# Side-chain substitutions in a minibinder against an archaeal DUF5615 protein

The target is a DUF5615 domain-containing protein from Archaea.

Target sequence: MRLLLDEMYSGLKEHFEALGWTVFTVHELGLRGAKDKEIVECAKEMDLILVTQDQKQAEIAELLGVKCVFISNALIAKIADAKIREKYPEAREKGE

Starting binder sequence: SSPRDKRFADNFFMTTAIAIEIILQSQDARSFANFIRNFRPVVSKVNVSQDDLDYLDSLARRLERNGPKAVPRVADEFFDAMLRVTGSI

Here is the predicted structure of the unmutated complex.
């Protein structure tokens, strides 16, 4: 998998690379402060999957036929819920 | 285990959960199987048992054998396995 990480996720680059993925960040490609369309077009040209929490950027990617993964609040909540239930067994029952 | 080790494990679980979402949206069973297999060198830092490694290999083999149809269920099982593995630190 070849990724373009939104600036919000640039801290995850090394973790994804350890798992065998090729990863670029918006900053590394000189796209910091670039318009959403410019970022999306760069992902298209380099054949990267754009990873973003910006809904507008994800919509532009869909319109331009660029592979994109939108990281939703629902996904973040699922990750947090799973970790809470693993860490605190009483929370597994909801309401204890 | 140390607080540093627990933060390291939590970061890998978070990264793994995001990676599973990327894989689910791509629906690429072969890439998923490769991802699971590449996970083994990384998890050696979190004291993973041989039984857990064998289970991860079995998930990768199910993806290779059954293709895209296996992706949703293997993703759930891998998520749960990673939660268990990273939480045991």
């Amino acid at each position: 998998m070849r990724l373009l990480l939104d600036e919000m996720y640039s801290g995850l680059k090394e973790h994804f690379e350890a798992l065998g993925w090729t990863v670029f960040t918006v900053h590394e490609l000189g796209l910091r402060g670039a318009k959403d369309k410019e970022i999306v077009e760069c992902a298209k040209e380099m054949d990267l999957i754009l990873v973003t929490q910006d809904q507008k950027q994800a919509e532009i990617a869909e319109l331009l036929g660029v592979k994109c993964v939108f990281i939703s609040n629902a996904l973040i909540a699922k990750i947090a819920d799973a970790k809470i239930r693993e860490k605190y067994p009483e929370a597994r029952e909801k309401g204890e | 285990s140390s607080p540093r080790d627990k933060r390291f494990a939590d970061n890998f679980f978070m990264t793994t959960a995001i990676a599973i979402e990327i894989i689910l949206q791509s629906q690429d069973a072969r890439s998923f199987a490769n991802f699971i297999r590449n996970f083994r060198p990384v998890v050696s830092k979190v004291n993973v048992s041989q039984d857990d490694l064998d289970y991860l290999d079995s998930l990768a083999r199910r993806l290779e054998r059954n293709g895209p149809k296996a992706v949703p269920r293997v993703a759930d099982e891998f998520f749960d396995a990673m939660l268990r593995v990273t939480g045991s630190i």

All structures and binding outcomes here are computed predictions, with no experimental measurement behind them.

## Helices 1 and 2 around target L19 and W21

The first round pairs A19R in binder helix 1 with F35V in helix 2, and predicted affinity declines from the starting design, which remains the baseline. Both original residues rest against target W21, and F35 also meets target L19. The variant cannot be placed reliably on the target, and the effects of the two substitutions cannot be separated.

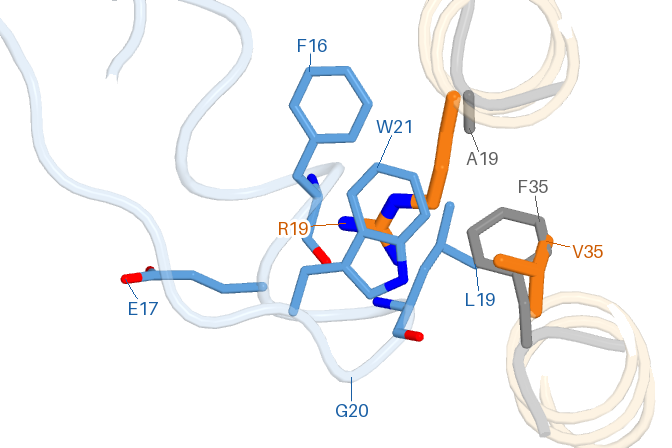
A19R and F35V, laid onto the earlier pose near target L19 and W21, with old side chains gray, new ones orange and target residues blue. These views use one predicted model apiece and draw its polar contacts as dashes; the text goes by what most predictions agree on, which may be fewer bonds.

Judged against the baseline, F35H confers essentially no change in predicted binding and is not kept. Histidine preserves the contact with target W21 and exchanges packing on target L19 for a hydrogen bond to its backbone, apparently an even trade.

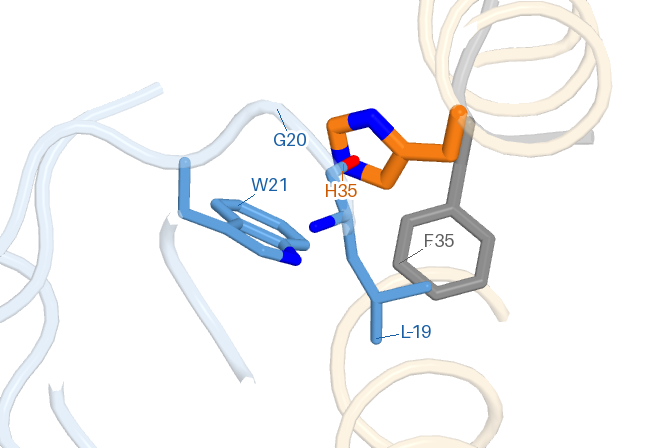
F35H beside target L19, G20 and W21.

Together, F12L in helix 1 and S31F in helix 2 make predicted binding stronger. Binder F12 only grazes target H15, whereas the leucine packs against it. Binder S31 hardly reaches target M1, whereas the phenylalanine covers both M1 and W21. Elsewhere, binder N11 gains target L12, and binder Q25 loses target V69. Better hydrophobic coverage may explain the gain, although neither substitution can be credited alone. Both enter the baseline.

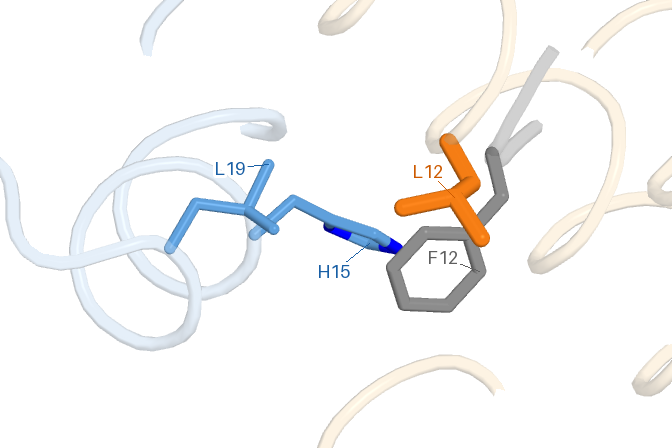
F12L beside target H15 and L19.

## The middle and end of helix 1

If the binder acquires M14A, the complex is expected to be less stable. Methionine spans target L12 and I79, while alanine only brushes I79, probably leaving a gap between them. Binder L12 also loses target H15, although binder F13 gains target A82. The baseline keeps M14.

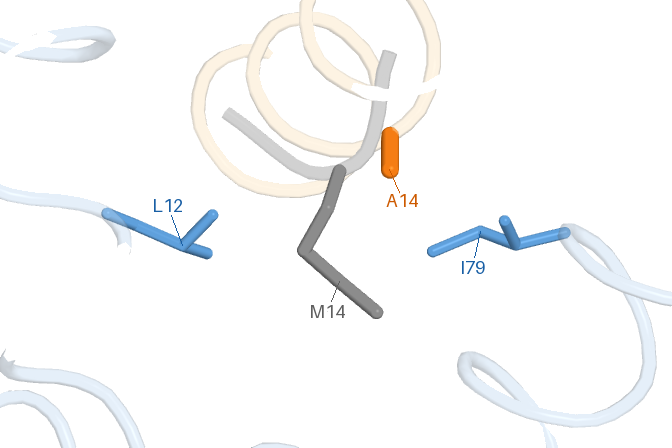
M14A with target L12 and I79.

In this model, E21Q with I22N appears to leave the binder far worse at binding the target. In the baseline, binder E21 lies against target L75, and binder I22 against target W21 and V69. The variant has no dependable bound arrangement and is set aside. A polar amide between nonpolar side chains is a plausible cost, but the lost charge at position 21 may also matter.

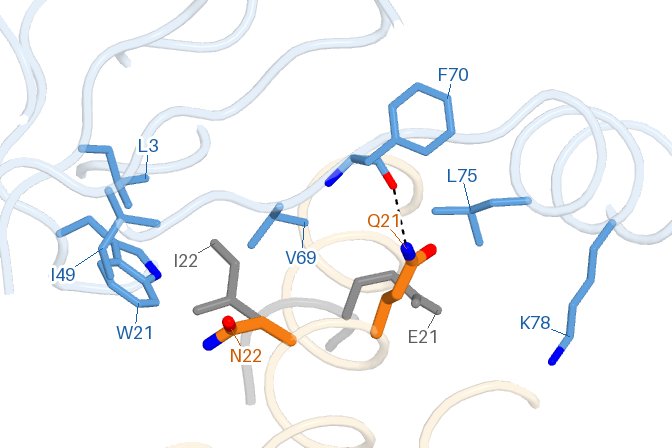
E21Q and I22N among target W21, I49, V69 and L75.

## Helix 2 beside target A18 and L19

The next round assesses F35Y, and the variant is predicted to bind about as strongly as the baseline. Tyrosine meets target L19 and W21 as phenylalanine does. Binder L12 loses target H15 and binder V42 loses target A18 and L19, with no evident net cost. The baseline is unchanged.

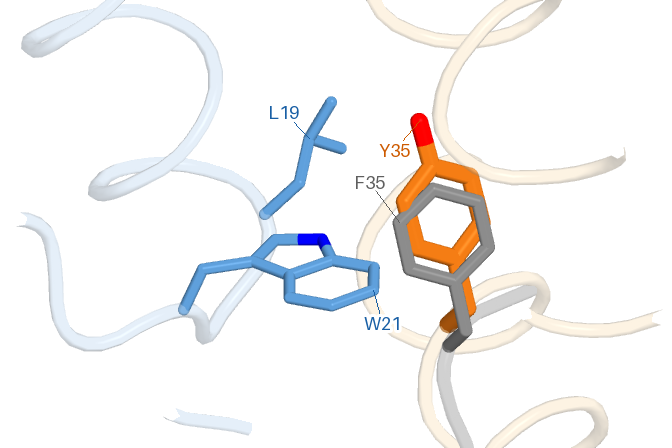
F35Y beside target L19 and W21.

For N38M, computed affinity shows no real departure from the baseline. Asparagine skims target A18, L19 and G20, and methionine makes firmer contact with L19. Binder L12 loses target H15, which may offset that gain, and the substitution is not adopted.

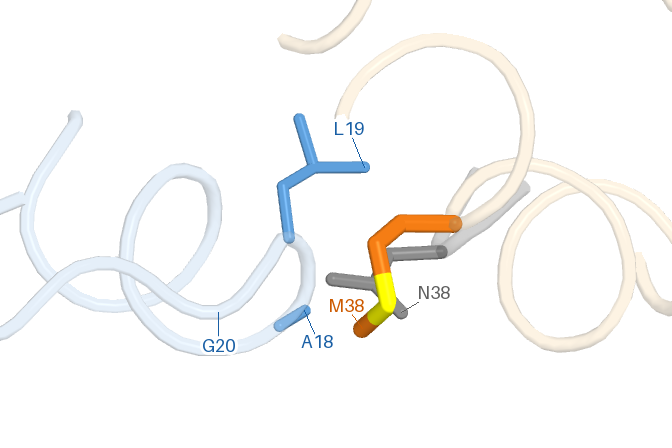
N38M near target A18, L19 and G20.

Relative to the baseline, N38I confers diminished predicted binding, so N38 stays. Isoleucine also reaches target L19, while binder V42, in the following loop, loses target A18. A β-branched side chain may fit this helical site less easily than flexible methionine, but the contacts alone do not explain the difference.

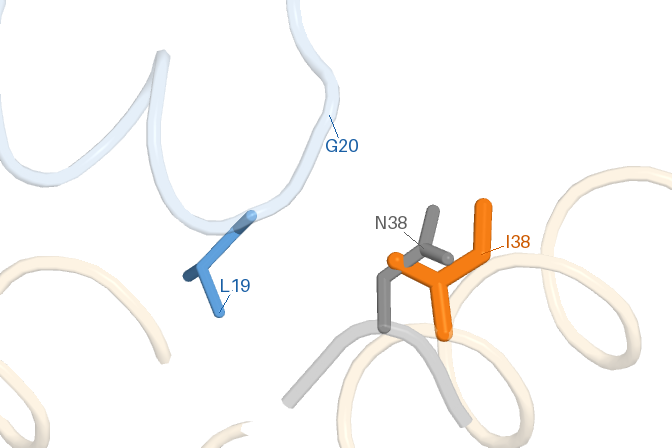
N38I near target L19 and G20.

## Helices 1 and 4 opposite the target helices

Combining N11Y in helix 1 with L83H in helix 4 makes modelled binding weaker. Binder N11 ordinarily touches target L12 and H15, and binder L83 lies along target A82, K83 and E86. No trustworthy complex emerges for the variant, so the fault could lie with either ring or with both. Neither is kept.

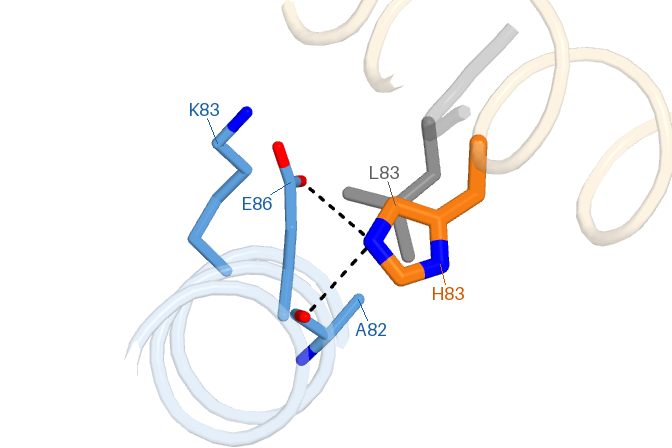
L83H beside target A82, K83 and E86.

Should the binder acquire N11H and T15I in helix 1, the complex is predicted to be less stable. Histidine gives up the asparagine's packing and keeps only a glancing contact with target H15. Isoleucine adds target L12 to the H15 and F16 contacts of threonine, yet binder L12 loses target H15 and binder M14 loses target I79. The pair is discarded.

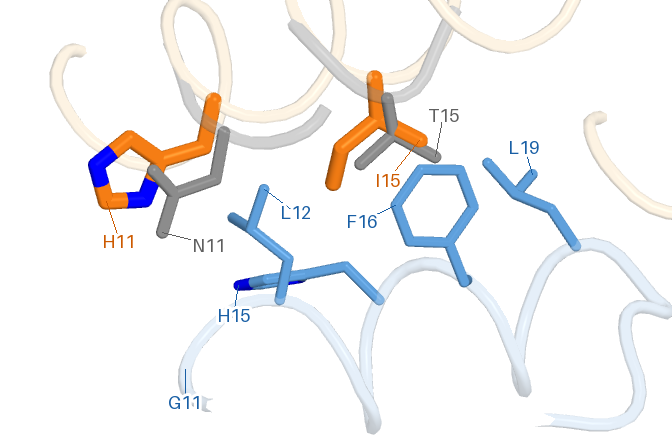
N11H and T15I near target L12, H15 and F16.

In the model, A17I appears to leave the binder no better or worse at binding. The larger helix 1 side chain keeps target I79 and adds target L75. In possible compensation, binder L83 loses target K83 and E86, and binder L12 loses target H15. Alanine remains in the baseline.

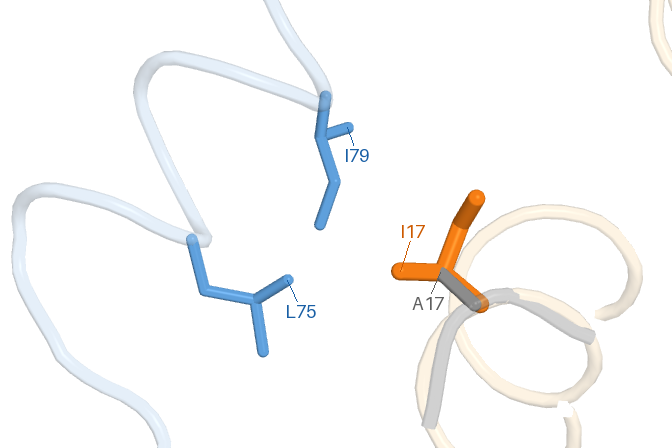
A17I beside target L75 and I79.

When T15I is assessed alone, the variant is predicted to bind less strongly than the baseline and is dropped. Isoleucine touches target L12 and L19 as well as H15 and F16, and binder F13 gains target A82. However, binder L12 and M14 again lose target H15 and I79, respectively. This suggests that extra bulk here gains local contacts by displacing its neighbours.

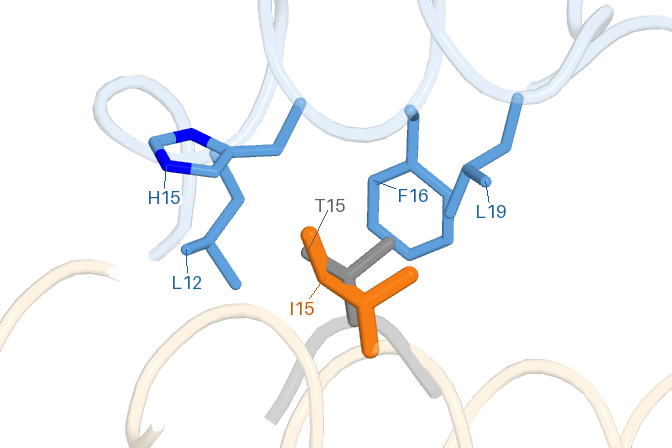
T15I among target L12, H15, F16 and L19.

With F79G in helix 4, predicted affinity falls below the baseline. The phenyl ring rests on target K78 and A82, whereas glycine holds no lasting contact. Binder L83 also loses target K83, although binder Q25 regains target V69. Lost packing and glycine's low helix propensity could both contribute, and F79 is retained.

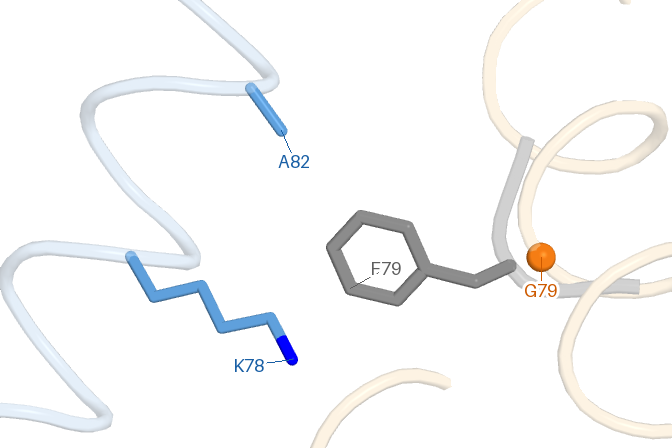
F79G beside target K78 and A82.

Judged against the baseline, T15A confers greatly improved predicted binding and is carried forward. Alanine meets target H15 and F16 just as threonine does, and binder V42 loses target L19, so added contacts do not account for the gain. A likely reading is that a methyl group fits this tight site, avoids burying a hydroxyl and favors the helix.

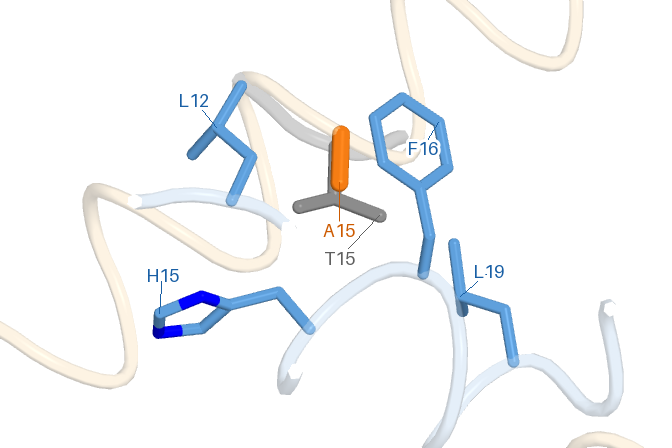
T15A among target L12, H15, F16 and L19.

A17E makes computed binding weaker than that of the new baseline and is not kept. Glutamate touches target I79 as alanine does. Since isoleucine was tolerated here, the penalty probably reflects a charge beside a nonpolar surface more than size.

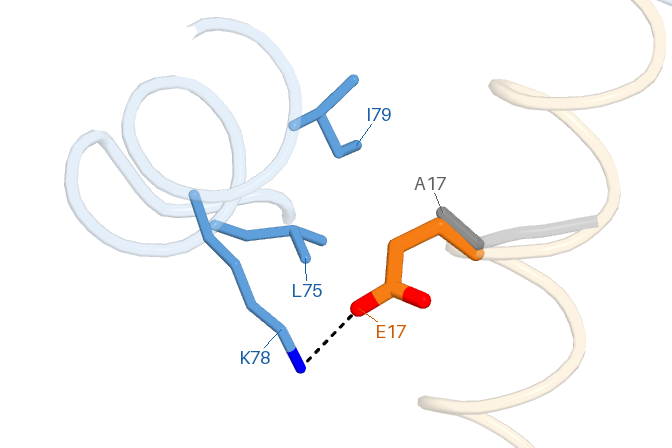
A17E near target L75, K78 and I79.

Assuming the binder acquires F13N and A15D, the complex is expected to be far less stable. In helix 1, F13 covers target I79 and K83, and A15 sits against target H15 and F16. The variant finds no convincing placement and is rejected. Burying polar groups at these sites is presumably costly, though the share of each is unknown.

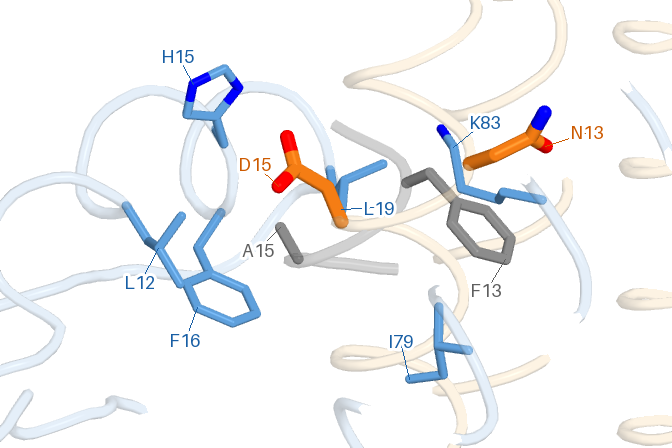
F13N and A15D with target H15, F16, I79 and K83.

In this model, A15L with the loop substitution V42L appears to leave the binder much worse at binding. Beforehand, binder A15 contacts target H15 and F16, and binder V42 contacts target A18; afterwards the bound geometry is uncertain. Crowding at position 15 would agree with the T15I result, but V42L is never tested alone. The baseline stands.

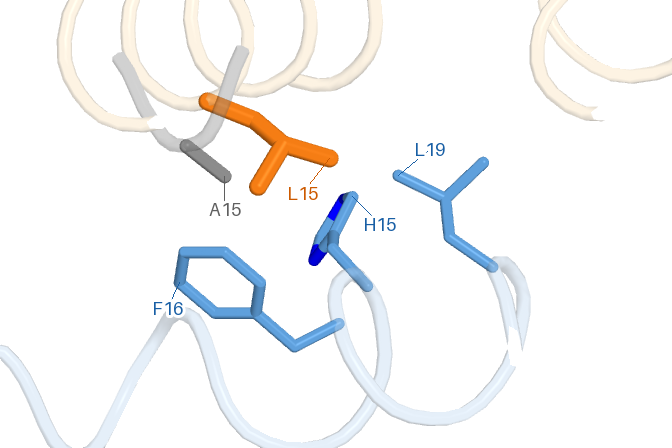
A15L beside target H15, F16 and L19.

## Binder position 35 in helix 2

Assessed for binding to the target, the F35M variant is predicted to bind more strongly than the baseline, which it replaces. Methionine keeps the contacts of phenylalanine with target L19 and W21, while binder I22 loses target M1. The contacts do not explain the improvement, but a flexible chain may settle here better than the rings of phenylalanine, histidine or tyrosine.

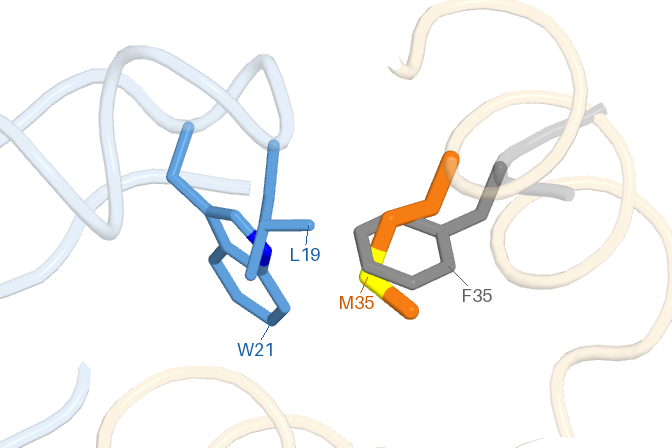
F35M beside target L19 and W21.

## The interface as a whole

The best design overall carries F12L, T15A, S31F and F35M, and is predicted to bind far better than the start, with a confidently modelled interface.

Final binder sequence: SSPRDKRFADNLFMATAIAIEIILQSQDARFFANMIRNFRPVVSKVNVSQDDLDYLDSLARRLERNGPKAVPRVADEFFDAMLRVTGSI

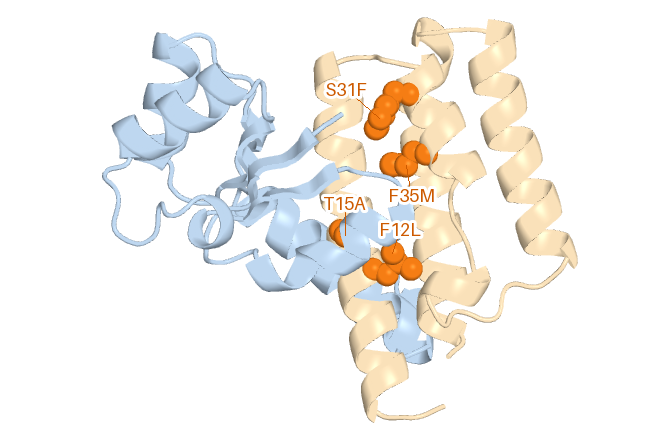
The final complex, with the target pale blue, the binder pale orange and side chains that differ from the start shown as orange spheres.

The predictions favor a largely nonpolar face on binder helix 1. Alanine is preferred at position 15, against target H15 and F16. Around it, larger hydrophobic side chains carry the packing: binder F13 on target I79 and K83, M14 on target L12 and I79, I18 on target F16 and I71, and I22 on target W21, I49 and V69. Binder D10 adds a salt bridge to target K83, though neither it nor I18 is varied.

On one flank, the predictions favor methionine at binder position 35 over target L19 and W21. They also favor binder F31 on target M1 and W21 together with binder L12 on target H15 and L19, a gain seen only as a pair. On the other flank, binder F79 and L83 cover the target helix around A82.

The changes to avoid are added bulk at binder position 15, glutamate at 17, isoleucine at 38 and truncation of M14 or F79. Paired substitutions also argue against polar residues at 13, 15 and 22. Throughout, how well a side chain fits appears to matter more to predicted binding than how many target residues it touches.